A tryptophan, the only one in the protein, lies among helical hydrophobic residues and lysines at the site addressed here. The target is a TusA family sulfurtransferase from an Armatimonadota bacterium, and the binder is an antibody Fv. All structures and binding effects are computed, not measured, and may be mistaken.

The target sequence is: MTEIKADASLDCKGLLCPKPMVEMFKKMRGLIPGQILEVLSDDELAKKNIPDWCTKTGNEYLGFTEENKLLRFFVKKRA

The starting design is: VH: QVQLQESGPGLVKPSETLSLTCTVSGYSITSGAAWNWIRQPFGKGLEWMGYIIYDGSTYFNPSLKNRVTISRDTSKNQFSLKLSSVTAADTAVYYCARTDSPNYLSYWGQGTTVTVSS VL: DIQMTQSPSSLSASVGDRVTITCRASQDIDNVINWYQQKPGKAPKLLIYYDTSLKSGVPSRFSGSGSGTDYTFTISSLQPEDIATYFCQQLGYDTYTFGGGTKLEIK

Predicted starting complex, target first:
């Protein structure tokens, strides 16, 4: 499996909706189109909330990995 | 088809506690989202009072945090507001509302007027 | 705690006019601002989220713009059904803050 290489990382461990969504928006504004943001989370609902966020903000959802209850989401800044 | 409905007394005496309940249908309040109380004095702007999120954690407007309690009854799919030590300045229309991803207030109740008067 | 100063507090314009409403934040809010329309006796309705994104079903005559502390809501060509009060809302780290509102009337 090819590991996705992120250009920036946002640590949302211990945070629940809506706080991660605001932080994702702010962090993505600092990226240029095509760059990838990694979002770290331990909230199972992030599996639904982050794809929904991507759809509504027009950013590309690349998926997630999970290891020992830690979720790593990858989001690509829109062109 | 998510719906929110406020209920509670429309008249509260000064110094007493204002108590309101929001009944939610079409979505479980433990399944996601943030569940807000917002008020609007007649002819004035909106003031966010606080929210309770799906794990039961609460967050309050700092200007009100010493007087506001938000709680829930998951068996009835309801969340509630208590505002202590009310005065005439607390007379307003009170709304409950849901915060959705990506972070806006998508569903609102119809609002209920609470008057603080002797 | 972030303050939102909305201006003007009231506005009267003719059908077809371009209408502009502003909100100024007490600190940089990184375009985390929503705009709501409230008709008399009704709860507010979301029009625009994250400064520039239109909610599904909202007419394209509504738009938002801005950066840093200064944000603008525009109706490109005012229609009779746009009579309402408009509010900005900042969604910060842990609080929501609304502007004072702009009551819009048609001449």
């Amino acid at each position: 499996m090819t590991e996705i290489k992120a250009d920036a990382s946002l640590d949302c461990k211990g945070l629940l909706c809506p706080k991660p969504m605001v932080e994702m928006f702010k962090k993505m504004r600092g990226l240029i189109p095509g760059q990838i943001l990694e979002v770290l989370s331990d909230d199972e609902l992030a599996k639904k909330n982050i794809p929904d966020w991507c759809t509504k903000t027009g950013n590309e959802y690349l998926g997630f990995t999970e290891e020992n209850k830690l979720l790593r989401f990858f989001v690509k800044k829109r062109a | 088809q998510v719906q929110l409905q406020e209920s509670g007394p429309g008249l509260v005496k000064p110094s007493e506690t204002l108590s309101l309940t929001c009944t939610v249908s079409g979505y479980s309040i433990t399944s996601g989202a943030a569940w807000n109380w917002i008020r609007q004095p007649f002819g004035k702007g909106l003031e966010w009072m606080g929210y309770i999120i799906y794990d039961g954690s609460t967050y309050f407007n700092p200007s009100l945090k010493n007087r506001v309690t938000i709680s829930r009854d998951t068996s009835k799919n309801q969340f509630s507001l208590k505002l202590s030590s009310v005065t005439a300045a607390d007379t307003a229309v009170y709304y409950c509302a849901r915060t959705d991803s990506p972070n806006y207030l998508s569903y609102w109740g119809q609002g209920t007027t609470v008057t603080v008067s002797s | 705690d972030i303050q939102m100063t909305q201006s003007p507090s009231s506005l009267s314009a003719s059908v077809g006019d371009r209408v502009t409403i502003t909100c100024r934040a007490s600190q940089d809010i990184d375009n985390v601002i929503n705009w709501y329309q409230q008709k008399p006796g009704k709860a507010p309705k979301l029009l625009i989220y994250y400064d520039t994104s239109l909610k599904s079903g909202v007419p394209s005559r509504f738009s938002g713009s801005g950066s840093g502390t200064d944000y603008t809501f525009t109706i490109s060509s005012l229609q009779p059904e746009d009579i309402a009060t408009y509010f900005c809302q900042q969604l910060g780290y842990d609080t929501y803050t609304f502007g004072g509102g702009t009551k819009l009337e048609i001449k």

Numbering is sequential along each chain. In the starting model, the heavy chain covers target L16 to K19 and reaches target W53 and K56, while the light chain lies along the helix bearing target V22, F25, K26 and R29. Each trial applies its swaps to the best design so far, called the reference, and is compared with it.

Trial 1 combines light-chain V32→A and L91→K. The valine, in CDR-L1, rests against target V22, F25 and K26, and the leucine, in CDR-L3, also meets V22. The variant is predicted to bind far more weakly, and no reliable pose emerges. Shrinking one hydrophobic side chain and charging the other probably leaves this nonpolar patch poorly covered.

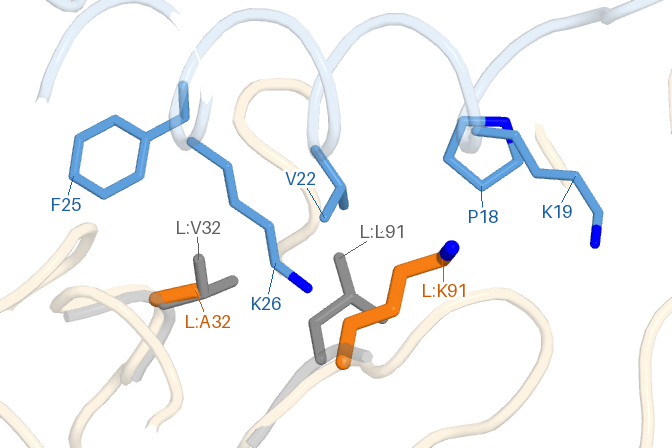
Light-chain V32→A and L91→K are overlaid on the reference pose, with old side chains gray, new ones orange, and target residues, including V22, F25 and K26, blue. Each close-up shows one of several predicted models, with close polar atoms joined by dashes; the discussion ignores those that don't recur across predictions.

Trial 2 makes heavy-chain Y59→D and Y104→K with light-chain L91→R. These residues respectively lie against target K19, graze K56 and contact V22. Predicted binding is greatly reduced, leaving no dependable model of the complex. Aspartate might suit a lysine, but the added positive charges plausibly fit badly beside target V22 and K56.

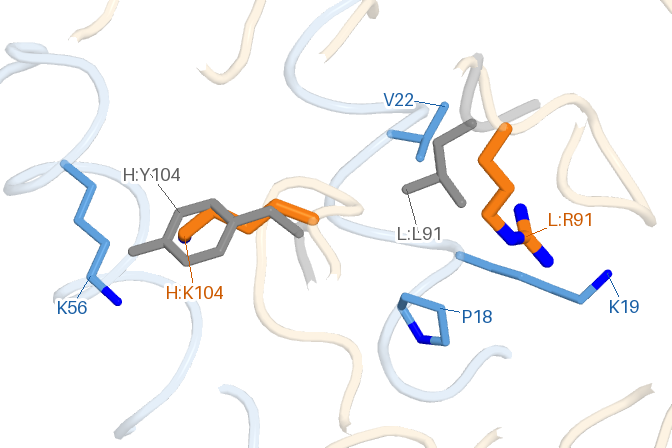
Light-chain L91→R and heavy-chain Y104→K are overlaid on the reference pose near target V22 and K56.

In trial 3, heavy-chain S31→G accompanies light-chain Y93→W. Both old residues are peripheral, the serine brushing target L45 and the tyrosine K19 and E23. The pair is predicted to diminish binding. With the pose uncertain, contacts cannot explain the loss, although a looser CDR-H1 or an oversized ring could contribute.

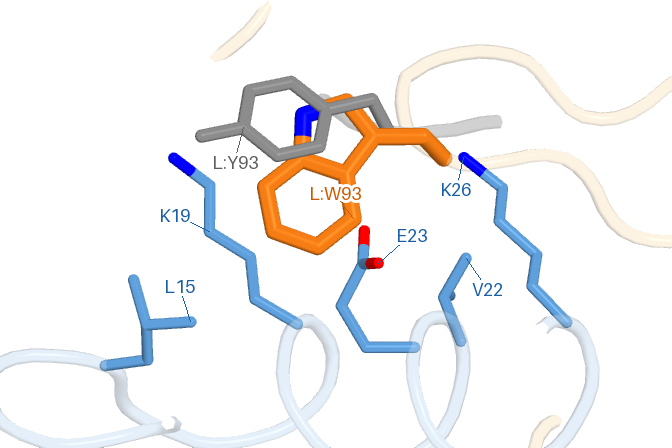
Light-chain Y93→W is shown with target K19, V22 and E23.

Trial 4 brings together heavy-chain G32→S, at the fringe of target L45, heavy-chain Y59→F, against target K19, and light-chain L91→Q, against target V22. The swaps are predicted to impair binding severely, and the Fv cannot be placed with confidence. All three polar or charged replacements of light-chain L91 coincide with large losses, suggesting a need for nonpolar contact, though none is tested alone.

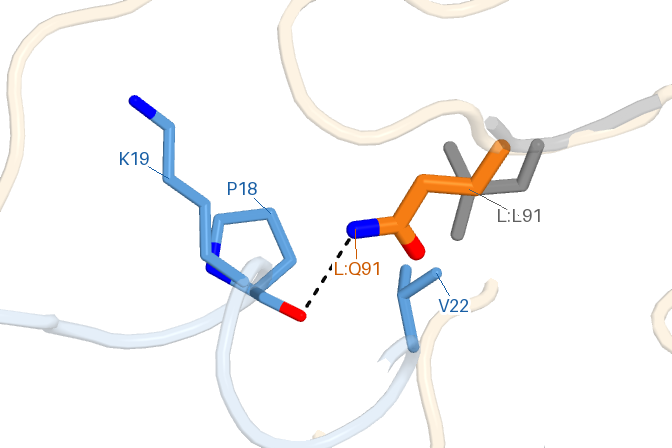
Light-chain L91→Q appears beside target P18, K19 and V22.

Trial 5 alters CDR-H3 through heavy-chain P102→Y and Y104→R. The proline sits against target W53 and K56, and the tyrosine only skims K56. Binding is predicted to be much weaker, with no trustworthy pose. Proline may hold the loop in shape, and arginine could be repelled by the target lysine.

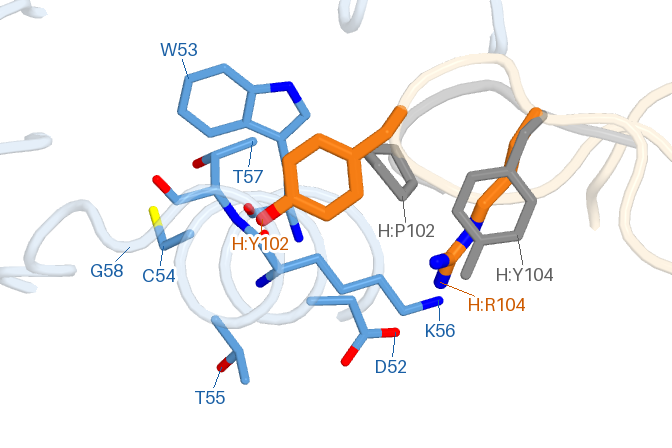
Heavy-chain P102→Y and Y104→R are superimposed on the reference pose by target W53, K56 and T57.

Trial 6 pairs heavy-chain Y104→I, at the edge of target K56, with light-chain Y50→E, where the CDR-L2 ring leans on target F25 and T57. Predicted binding falls sharply. No clear arrangement results, but a carboxylate is probably a poor substitute for an aromatic ring beside phenylalanine.

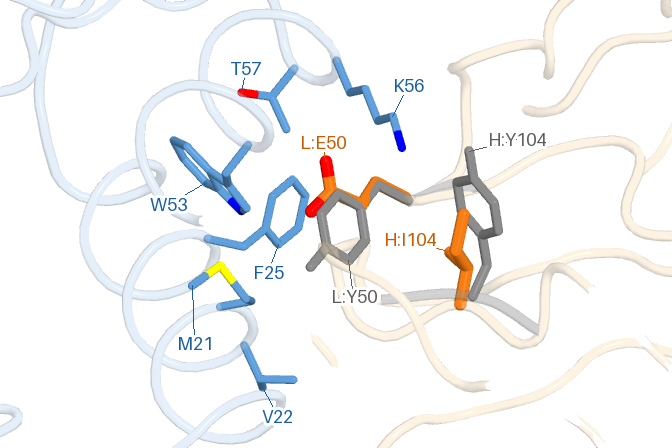
Light-chain Y50→E and heavy-chain Y104→I are set on the reference pose with target F25, W53, K56 and T57.

Trial 7 comprises heavy-chain Y51→V and light-chain N31→D and D94→N. The tyrosine contacts target P18, the asparagine lies against target F25 and R29 and hydrogen-bonds to the latter, and the aspartate grazes target K19. Together they are predicted to diminish binding greatly, and the pose is unresolved. Valine may be too short to reach P18, outweighing any attraction between the new aspartate and R29.

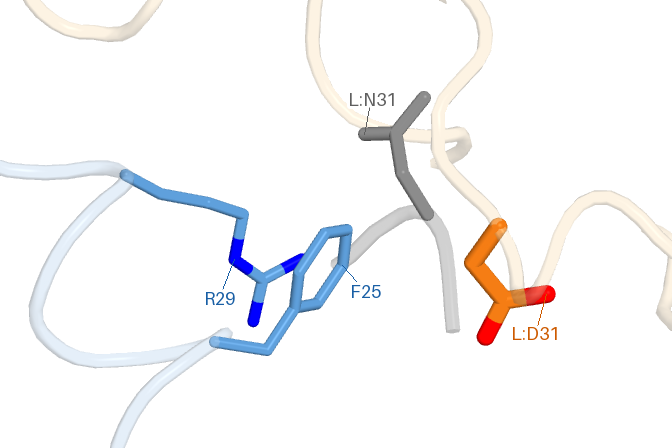
Light-chain N31→D is drawn with target F25 and R29.

Light-chain D30→L and G92→D make up trial 8. The aspartate lies against target K26, while the glycine just reaches target V22. This design is predicted to bind far more weakly and has no settled pose. One reading is that negative charge leaves a welcoming basic neighbourhood and arrives beside a nonpolar one.

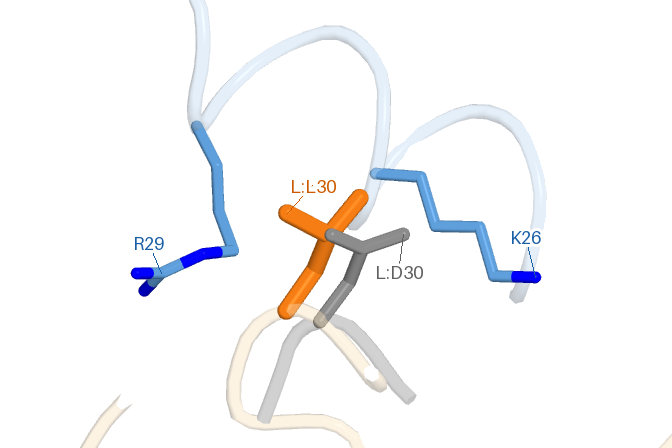
Light-chain D30→L is overlaid on the reference pose near target K26 and R29.

Trial 9 tests light-chain V32→M, at the contact with target V22, F25 and K26, alongside light-chain Y96→R, marginally in touch with target P18. Predicted binding is strongly reduced, and the new contacts cannot be assigned. Both smaller and longer replacements of the valine now accompany losses, which hints at a close fit, although the partner swaps could be responsible.

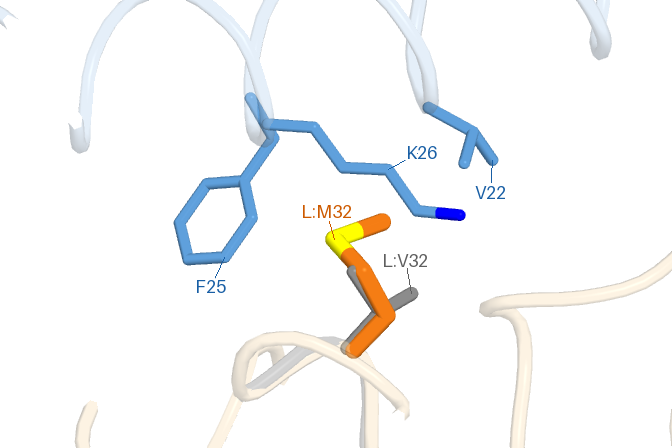
Light-chain V32→M is placed on the reference pose among target V22, F25 and K26.

Trial 10 joins heavy-chain S101→H to light-chain Y50→E. The serine hydrogen-bonds to the backbone of target N49 and W53, and through its own backbone to K56; the tyrosine meets target F25 and T57. The combination is predicted to impair binding badly, with no credible pose. Histidine may crowd the serine's niche, but the glutamate, shared with trial 6, might suffice to cause the loss.

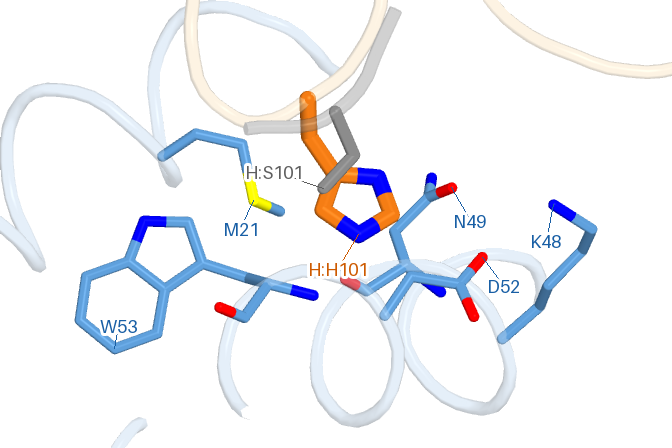
Heavy-chain S101→H is superimposed on the reference pose near target M21, N49 and W53.

Trial 11 introduces heavy-chain I53→V and N103→D. The isoleucine, in CDR-H2, contacts target L16, and the asparagine, in CDR-H3, brushes target P18 and V22. The variant is predicted to bind more tightly and becomes the reference. Valine keeps the L16 contact, while aspartate settles against target P18, M21 and V22 and hydrogen-bonds to the V22 backbone. Light-chain Y50 gains a hydrogen bond to target W53, although heavy-chain P102 loses contact with that residue and heavy-chain Y54 loses its bond to the target C17 backbone. Closer seating of CDR-H3 on the helix is a plausible cause, but the swaps are not separated.

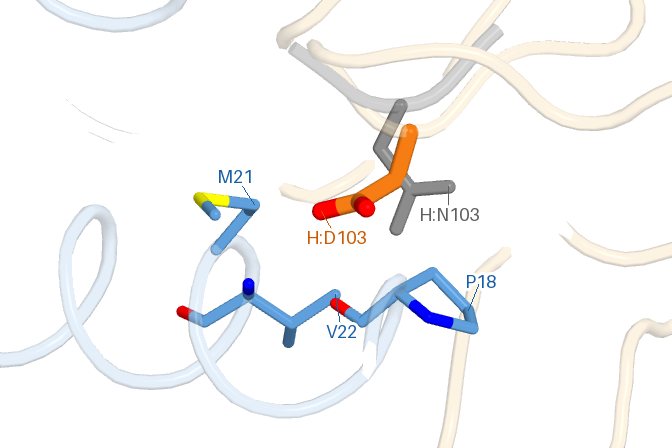
Heavy-chain N103→D is shown with target P18, M21 and V22.

In trial 12, heavy-chain T99→L changes a residue touching target P18, and light-chain T95→S one with no steady target contact. Predicted binding is essentially unchanged, so neither is kept. Leucine still meets P18 and serine makes no lasting contact, consistent with an interface that is little altered.

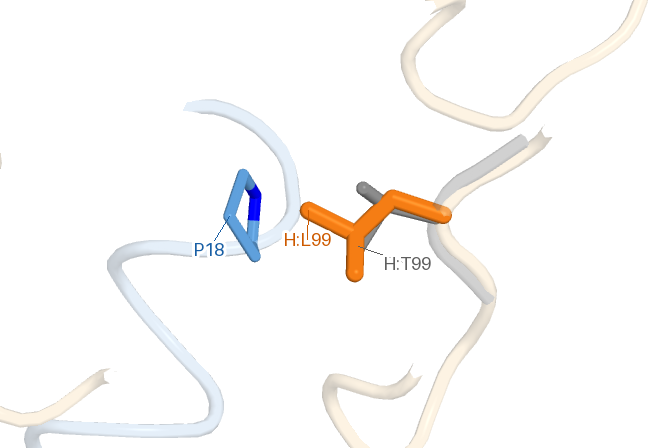
Heavy-chain T99→L appears next to target P18.

Trial 13 combines heavy-chain Y59→F, against target K19, with light-chain I29→D and T95→S, both at positions without persistent target contact. The set is predicted to boost binding and is carried forward. Phenylalanine retains the K19 contact, suggesting that the hydroxyl is dispensable, and the other two residues remain uninvolved. Elsewhere, light-chain D51 forms a salt bridge with target R29 and light-chain Y93 closes onto target K19. Light-chain N31 exchanges its earlier contacts with target F25 and R29 for a backbone hydrogen bond to R29. The benefit may therefore be indirect, through a rearrangement of the light-chain loops.

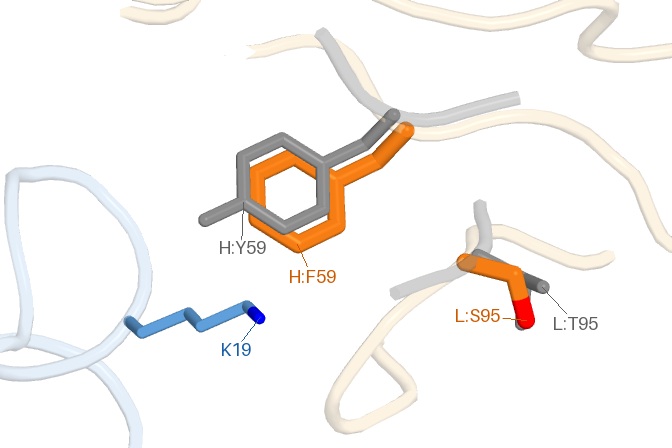
Heavy-chain Y59→F and light-chain T95→S are drawn with target K19.

Trial 14 enlarges two side chains by heavy-chain Y54→W and light-chain L91→F. The tyrosine contacts target L16, C17 and L45 and hydrogen-bonds to D43; the leucine covers target V22. Predicted binding is much reduced. Tryptophan keeps L16 and L45 but loses C17 and the D43 bond, phenylalanine still meets V22, and light-chain Y93 picks up target L15. The missing hydroxyl is a likely cost, though the rigid phenylalanine may also fit less well.

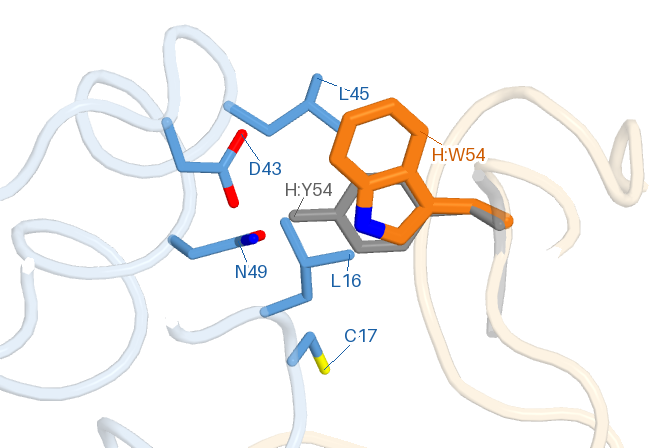
Heavy-chain Y54→W is shown among target L16, C17, D43 and L45.

Trial 15 makes three tyrosines aliphatic: heavy-chain Y51→L at target P18, heavy-chain Y54→L at target L16, C17, D43 and L45, and light-chain Y50→I at target F25, W53 and T57. The design is predicted to bind far more weakly, and its placement is uncertain. Hydrophobicity alone seems insufficient, perhaps because these side chains offer neither flat rings nor hydrogen bonds to target D43 and W53.

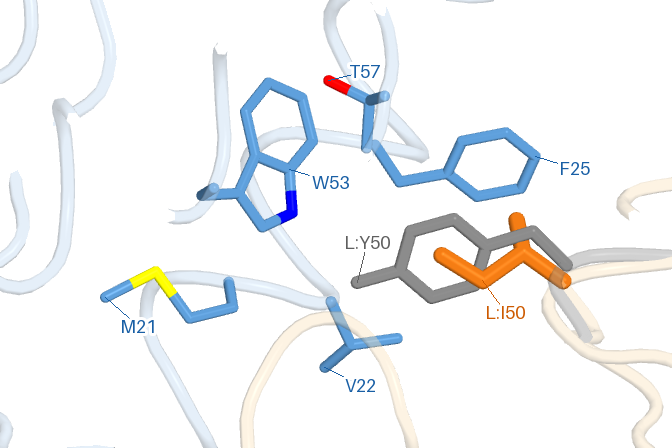
Light-chain Y50→I is overlaid on the reference pose by target F25, W53 and T57.

Trial 16 applies light-chain Y49→K and Y93→Q. The first tyrosine, a framework residue, hydrogen-bonds to the backbone of target K56, and the second lies along target K19. The swaps are predicted to impair binding greatly. Lysine finds no steady partner, and glutamine only skims target K19 and E23. Heavy-chain D103 also loses target M21 and its bond to the V22 backbone, and light-chain V32 parts from V22, so the rings may help to brace the wider interface.

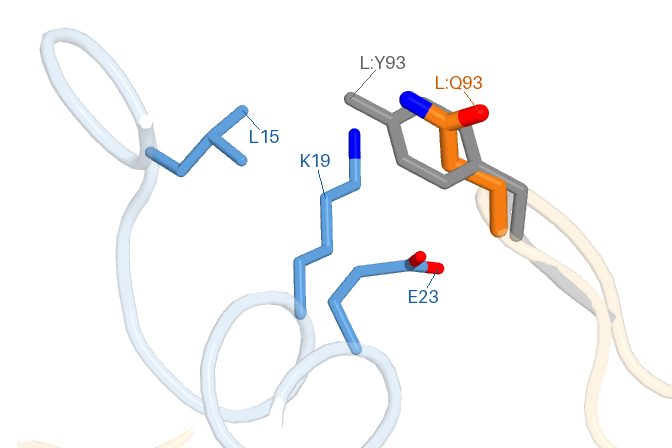
Light-chain Y93→Q appears with target L15, K19 and E23.

Trial 17 couples heavy-chain T99→L, at target P18, with heavy-chain Y104→G, whose ring only grazes target K56. Predicted binding is improved, and both swaps are retained. Leucine stays on P18 and glycine makes no stable contact. Heavy-chain D103 gives up target M21 and the V22 backbone bond to form a salt bridge with target K56, to which heavy-chain S101 loses its backbone bond. Heavy-chain Y54 regains its bond to the target C17 backbone. Since the leucine was part of a neutral pair in trial 12, glycine may be what lets the loop rearrange, but the backgrounds differ and the swaps could cooperate.

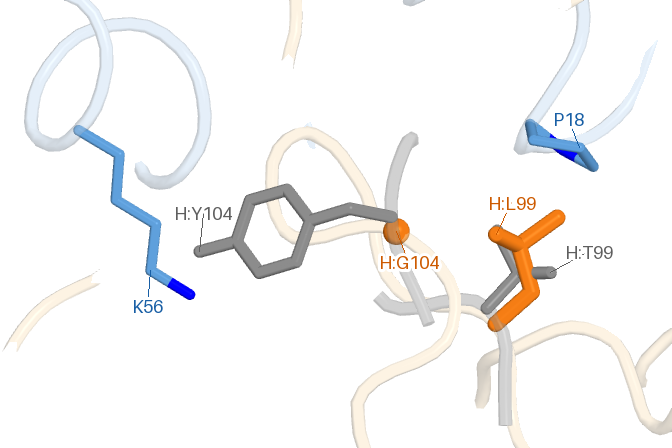
Heavy-chain T99→L and Y104→G are shown with target P18 and K56.

The design from trial 17 is the best overall, carrying heavy-chain I53→V, Y59→F, T99→L, N103→D and Y104→G with light-chain I29→D and T95→S. It is predicted to bind far more tightly than the start, with a confidently modelled interface.

Its sequence is: VH: QVQLQESGPGLVKPSETLSLTCTVSGYSITSGAAWNWIRQPFGKGLEWMGYIVYDGSTFFNPSLKNRVTISRDTSKNQFSLKLSSVTAADTAVYYCARLDSPDGLSYWGQGTTVTVSS VL: DIQMTQSPSSLSASVGDRVTITCRASQDDDNVINWYQQKPGKAPKLLIYYDTSLKSGVPSRFSGSGSGTDYTFTISSLQPEDIATYFCQQLGYDSYTFGGGTKLEIK

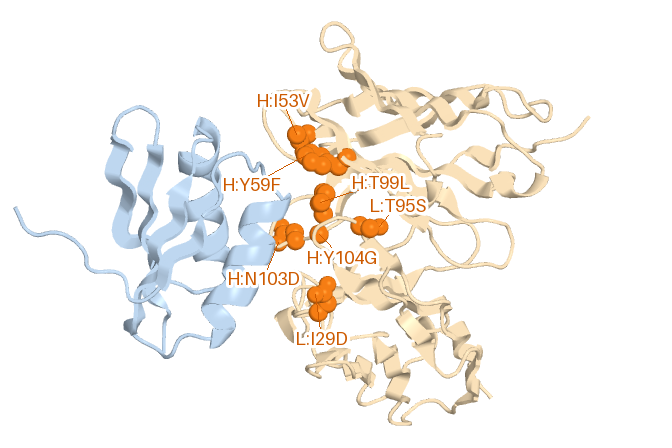
The whole final complex shows the target in pale blue, the binder in pale orange and the side chains differing from the start as orange spheres.

For this target, the predictions favor a fitted hydrophobic centre with acidic partners for the surrounding basic residues, although every positional preference is inferred from combined swaps. Aliphatic light-chain V32 and L91 cover target V22, heavy-chain Y51 and L99 cover P18, and heavy-chain V53 meets L16. Tyrosine is favored at heavy-chain 54 and light-chain 50, where a ring can pack while also hydrogen-bonding to target D43 or W53. Aromatic heavy-chain F59 and light-chain Y93 suit the long side chain of target K19. In CDR-H3, compact heavy-chain S101, P102 and G104 surround D103, which pairs with target K56, while light-chain D30 and D51 pair with target R29. The predictions disfavor polar or charged residues over target V22 and F25 at light-chain 91 and 50, positive charge near target K56, resizing light-chain V32, and replacing the hydrogen-bonding tyrosines with side chains that are merely hydrophobic or larger.